Our target is a protein from Oscillospiraceae that contains a nucleotide modification associated domain.

Here is its sequence: MVWESKKHVVPRLDYFENQGVMTGSKEFPRVDHMIDEFRYKLETVGESIKGYVWHGPYCYNYCRDNGQIKAEAEFPLTKEGTDEIFHWLEEMYTVMERESRVGN

The site combines helices, strands and loops, and we approach it with a 91-residue minibinder.

The binder starts as: GVVDVEAKLIKKIKYEQYTVYNYEFLDPKGELYYLKVVIDENKNVNVMVLDKKGNDAGRAKSYYDEKGRLVVDIYLDHRLKPDDPLRATLQ

On the target, helical K7, H8, D14, Y15 and N18 form one part of the site, along with loop residue R12. Strands supply V21 through S25 and the positive R39 and K41. Loops add the acidic E27 and E37, as well as H33, M34 and P57 through C59.

Every structure and binding outcome you will see is computed, and none has been measured. Each design is made from the best so far, which we call the reference.

## Design 1: A57→W and R59→Y

With the starting reference as the baseline, A57→W plus R59→Y leaves predicted affinity about level. The binder's arginine pairs with target E37 and hydrogen-bonds to H33 and the P57 backbone. Tyrosine gives up E37 and P57 but still reaches target H33 and R39, while tryptophan only grazes target C59.

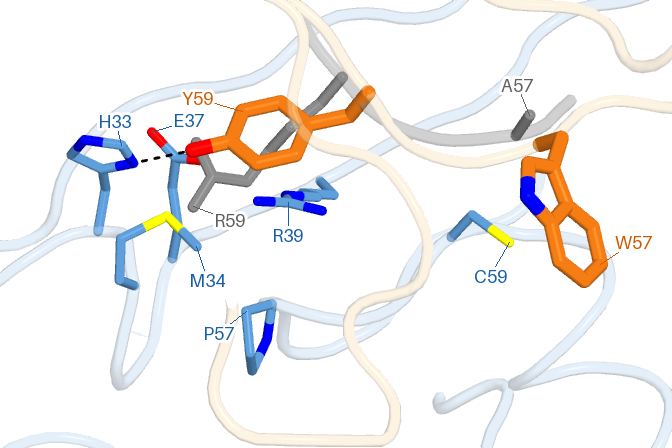
R59→Y and A57→W near target H33, E37, R39 and C59, with old side chains gray, new ones orange and target residues blue. Each close-up shows one of several predicted models, with close polar atoms joined by dashes; only those that persist from model to model count as bonds in the text.

## Design 2: N44→K and R59→A

According to the prediction, the variant with N44→K and R59→A binds worse than the reference. Binder N44 normally hydrogen-bonds to target H8 and the K7 backbone, and alanine cannot reproduce the arginine's polar contacts. The variant has no reliable placement, and either mutation could be responsible.

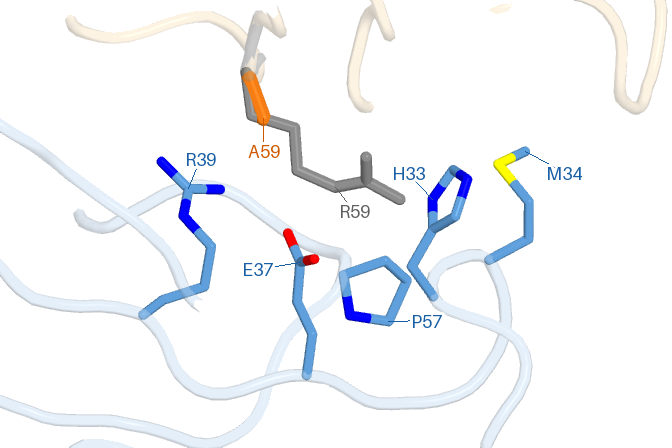
R59→A, overlaid on the reference pose, near target H33, E37 and R39.

## Design 3: N55→Y and A57→F

With N55→Y and A57→F, the binder is expected to hold the target about as firmly. These loop positions skim target N61 and C59 before and after, so the rings apparently find little to rest against.

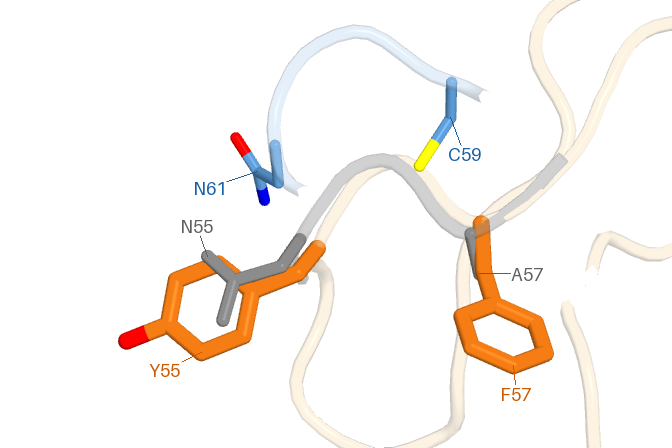
N55→Y and A57→F beside target C59 and N61.

## Design 4: M48→A

Modelled binding after M48→A moves downward. Methionine, on the binder's fourth strand, lies across target V21, M22 and T23. We get no dependable pose for alanine, but its short side chain probably leaves that surface uncovered.

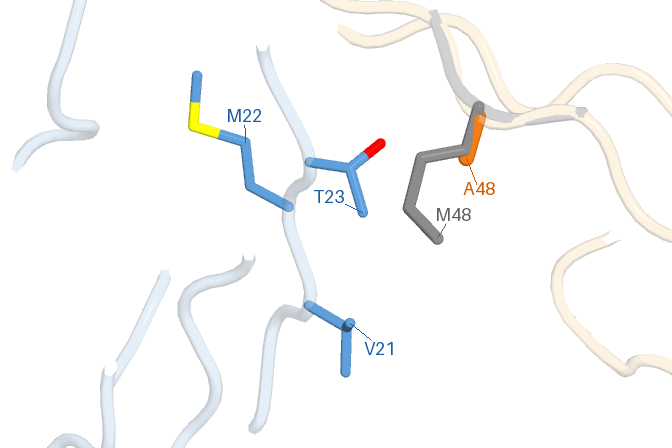
M48→A, overlaid on the reference pose, beside target V21, M22 and T23.

## Design 5: E41→Q and D77→L

Against the reference, E41→Q with D77→L lowers predicted affinity. Binder E41 forms a salt bridge with target R12, while binder D77 rests against target Y58 and hydrogen-bonds to the C59 backbone. Both charges disappear together and the pose becomes uncertain, so we cannot divide the blame.

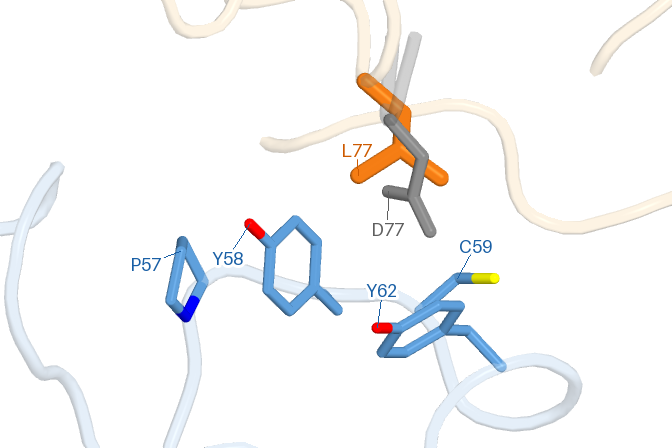
D77→L near target P57, Y58, C59 and Y62.

## Design 6: G58→D

The G58→D variant is predicted to bind worse than the reference. This fifth-strand glycine hardly meets target R39 and C59, so lost contacts explain little. Perhaps a side chain crowds the interface or strains the binder's backbone, but there is no trustworthy pose to check.

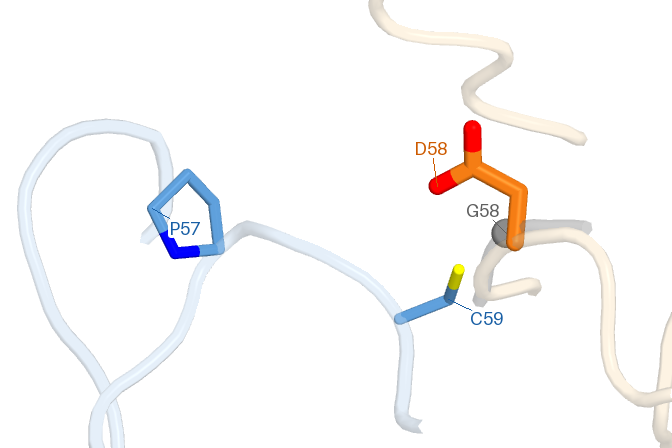
G58→D beside target P57 and C59.

## Design 7: A57→M

With A57→M, the modelled binder grips about as firmly as before. Methionine only brushes target C59, as alanine does. A hydrogen bond appears between binder N55 and target N61, without evident benefit.

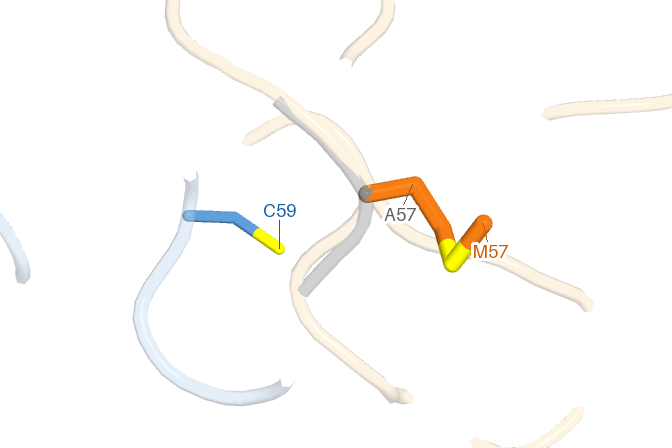
A57→M beside target C59.

## Design 8: K36→Y

After K36→Y, computed binding moves neither up nor down appreciably. Lysine, on the binder's third strand, hydrogen-bonds to target Y15, whereas tyrosine makes only glancing contact. That bond seems dispensable.

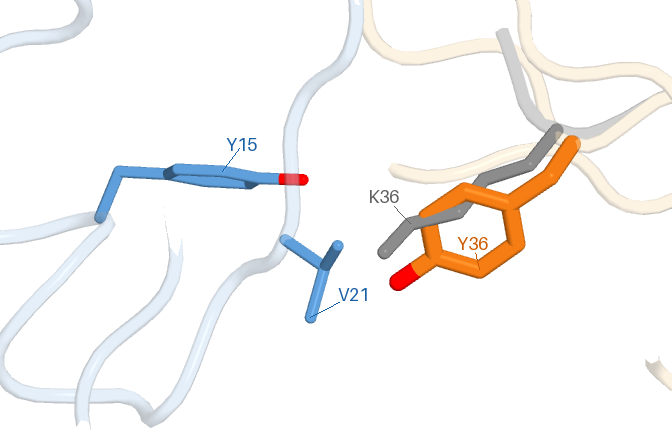
K36→Y near target Y15 and V21.

## Design 9: K61→E

Relative to the reference, K61→E reduces predicted affinity. This fifth-strand lysine forms salt bridges with target E27 and E37 and leans on H33. Glutamate would face those acids with a negative charge of its own, which plausibly explains why no convincing pose emerges.

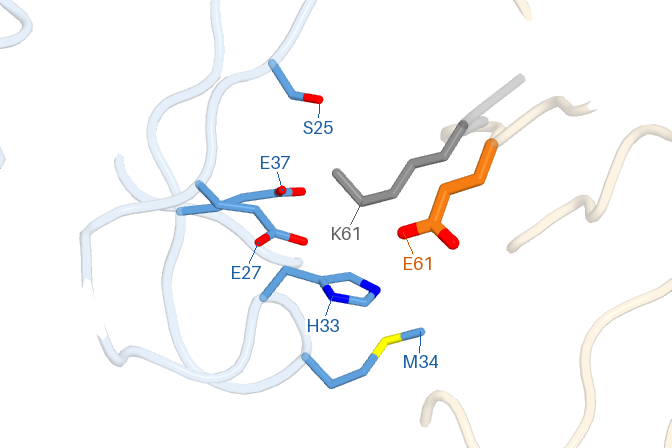
K61→E near target E27, H33 and E37.

## Design 10: N42→Q

The prediction has the N42→Q variant binding much like the reference. This loop residue trades a faint contact with target R12 for one with K7. Binder N44 gains packing against target K7 and binder R59 loses it against target P57, with little net effect.

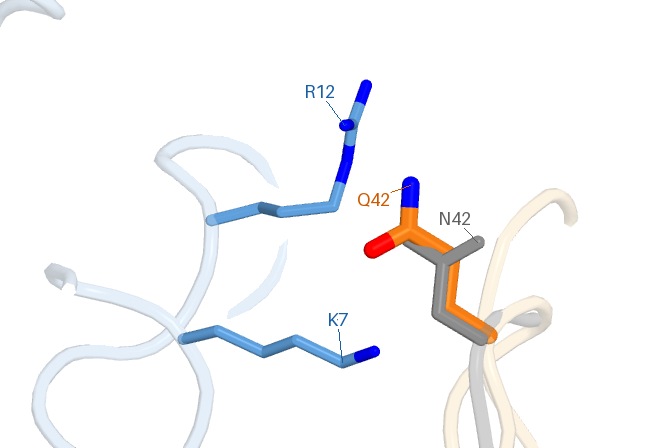
N42→Q near target K7 and R12.

## Design 11: R59→Y

With R59→Y alone, the binder is predicted to hold less firmly. Tyrosine cannot keep the salt bridge to target E37, and the pose is unresolved. Yet the same mutation is tolerated alongside A57→W, so tryptophan seems to compensate in a way its contacts do not explain.

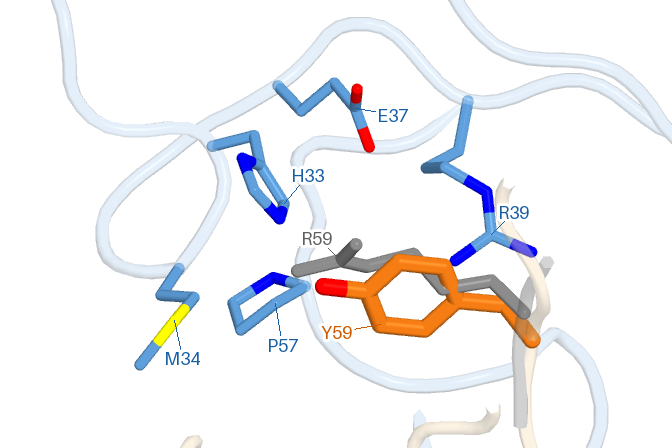
R59→Y near target H33, E37, R39 and P57.

## Design 12: N42→Y and D56→E

Modelled binding after N42→Y and D56→E moves upward. Tyrosine settles against target K7, where asparagine offered little. In the other binder loop, aspartate's bond to the target Y60 backbone gives way to glutamate's hydrogen bond with target T23 and salt bridge with R39. Binder K36 also gains a bond to the target V21 backbone.

Extra reach may help at both positions, though neither is isolated. We carry both mutations forward as the new reference.

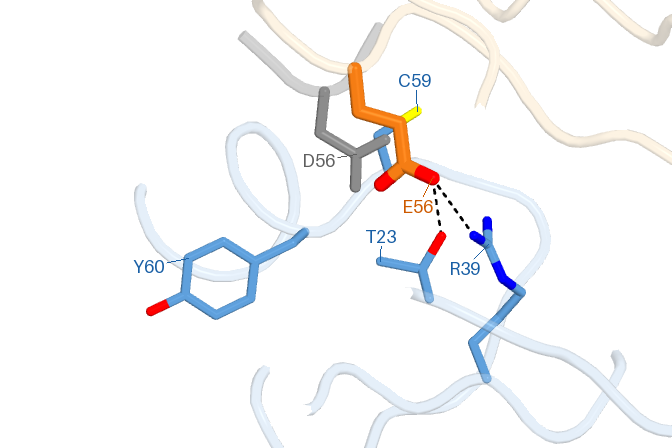
D56→E among target T23, R39, C59 and Y60.

## Design 13: Y18→H and E56→K

From this new baseline, Y18→H with E56→K sharply lowers predicted affinity. Binder Y18, on the second strand, lies against target D14 and Y15 and hydrogen-bonds to N18. Histidine offers less surface, while lysine would bring positive charge toward target R39. Either could hurt, and we have no secure pose.

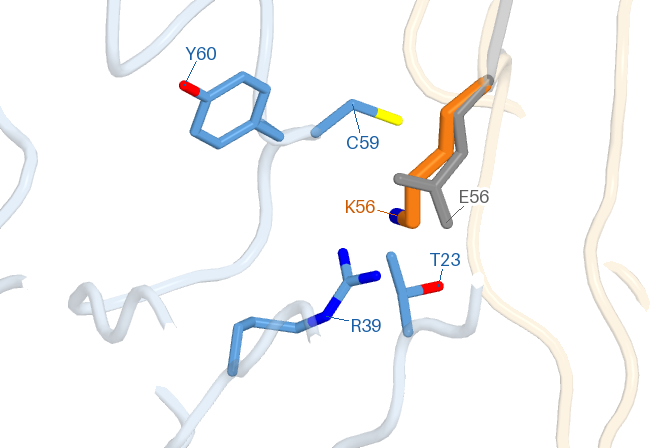
E56→K, overlaid on the reference pose, near target T23, R39 and C59.

## Design 14: D77→F

According to the prediction, the D77→F variant binds far worse. Its placement is uncertain, but phenylalanine's side chain cannot replace aspartate's hydrogen bond to the target C59 backbone. Neither can the leucine we saw earlier, suggesting that this binder loop needs a compact polar group.

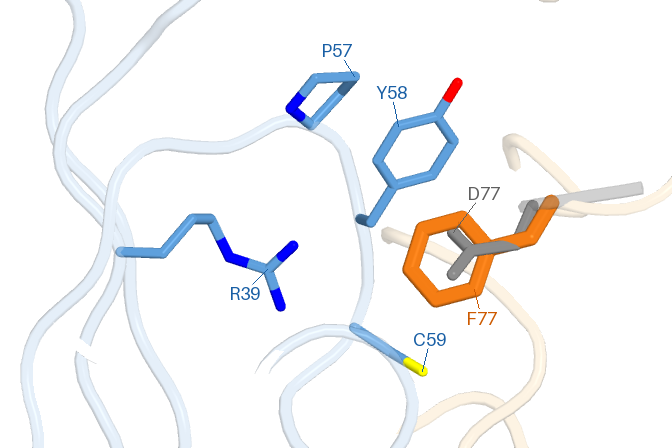
D77→F near target R39, P57, Y58 and C59.

## Design 15: Y42→L and E56→K

With Y42→L and E56→K, the expected hold is much weaker. The binder loses the ring against target K7 and the acid paired with target R39, and cannot be placed reliably. Both designs containing E56→K fall steeply, which suggests repulsion, although each carries a second mutation.

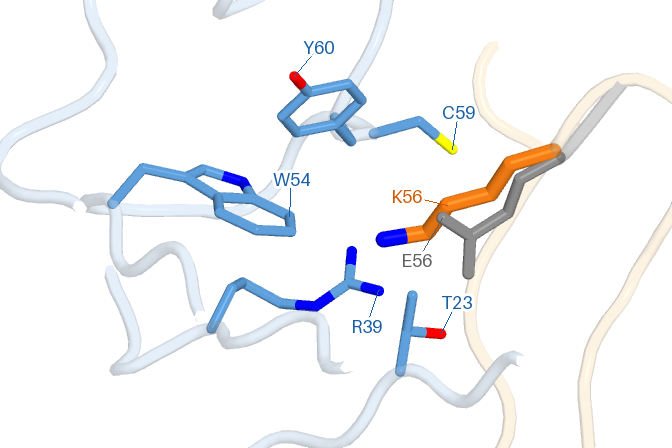
E56→K, overlaid on the reference pose, near target T23, R39, W54 and C59.

## Design 16: R59→T

Computed binding after R59→T moves strongly upward. The binder's fifth strand gives up arginine's bonds to target H33, E37 and P57, and threonine nestles against target R39 and C59. Binder E56 gains a salt bridge with target K41 and packing against N61, and binder K61 bonds to target S25. Other contacts with target Y15, M22 and T23 drop away.

Removing a positive charge beside target R39 probably helps, but tyrosine and alanine remove it too, so threonine's compact, branched shape may also matter. This becomes our reference.

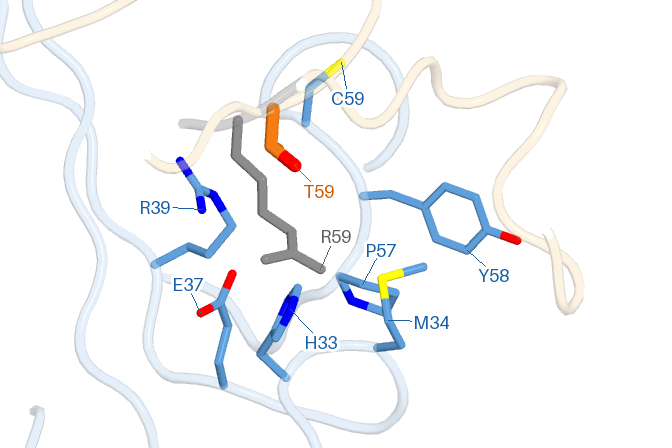
R59→T among target H33, E37, R39, P57 and C59.

## Design 17: Q17→H

Against that reference, Q17→H raises predicted affinity. Glutamine in this binder loop hydrogen-bonds to target R12. Histidine instead lies against R12 and hydrogen-bonds to target D14, so its polar ring may help by engaging both. We keep it.

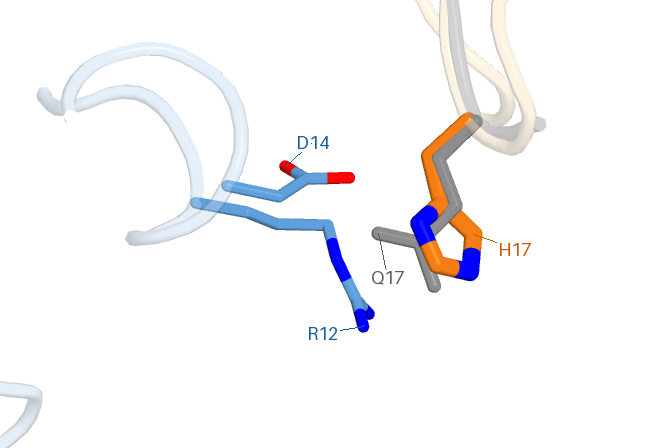
Q17→H beside target R12 and D14.

## Design 18: K61→G

The K61→G variant is predicted to bind far worse than the reference. Glycine keeps none of lysine's contacts with target S25, H33 and E37. Binder Y75 also loses target H33, and binder H17 loses its bond to target D14. Lysine sits near the target's positive R39, but its contacts apparently outweigh that cost.

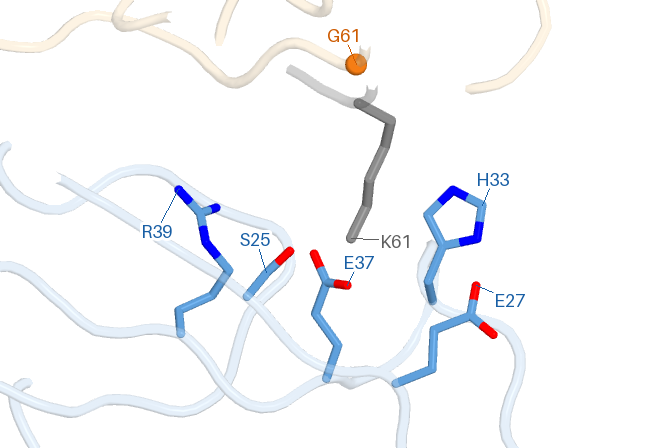
K61→G near target S25, H33, E37 and R39.

## Design 19: V47→F and L80→I

With V47→F and L80→I, the modelled binder holds less firmly. Isoleucine keeps leucine's loop contacts with target M34, P57 and Y58. On the binder's fourth strand, F47 gains a backbone hydrogen bond to target T23, while binder N46 loses packing against target M22. These changes do not clearly explain the decline.

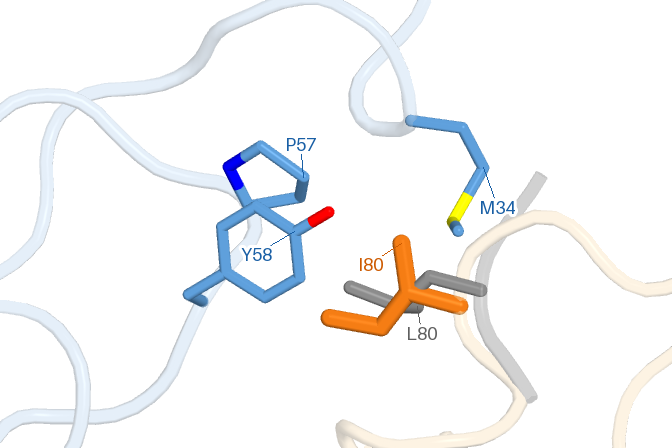
L80→I beside target M34, P57 and Y58.

## What this target wants

The best overall is design 17, carrying Q17→H, N42→Y, D56→E and R59→T. It has a confidently modelled interface and is predicted to bind far better than the start.

Its sequence is: GVVDVEAKLIKKIKYEHYTVYNYEFLDPKGELYYLKVVIDEYKNVNVMVLDKKGNEAGTAKSYYDEKGRLVVDIYLDHRLKPDDPLRATLQ

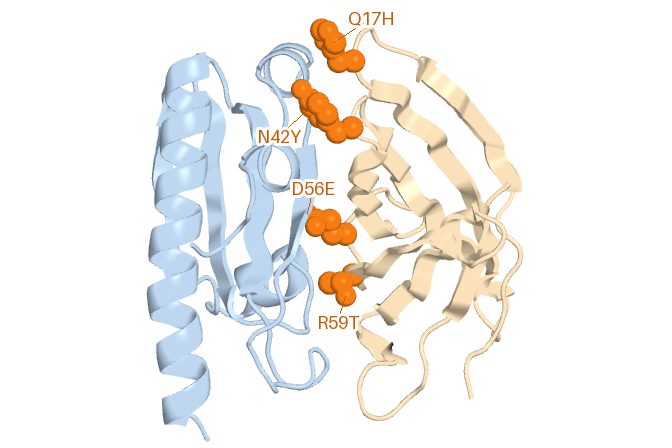
The final complex, with the target pale blue, the binder pale orange and side chains changed from the start as orange spheres.

So what do the predictions favor? On the binder, they favor a compact threonine at 59 against target R39 and C59, and histidine at 17 engaging target R12 and D14. They favor keeping methionine's bulk at 48, a positive lysine at 61 facing target E37, and aspartate at 77 for the target C59 backbone. Glutamate at 56, near the target's basic residues, and tyrosine at 42, against target K7, are supported as a pair.

They argue against alanine at binder position 48, aspartate at 58, tyrosine alone at 59, glutamate or glycine at 61, hydrophobic bulk at 77 and, less directly, lysine at 56. Larger side chains at binder positions 55 and 57 bring no predicted gain over the reference. As position 59 suggests, fit and local charge can matter more than a rich set of hydrogen bonds.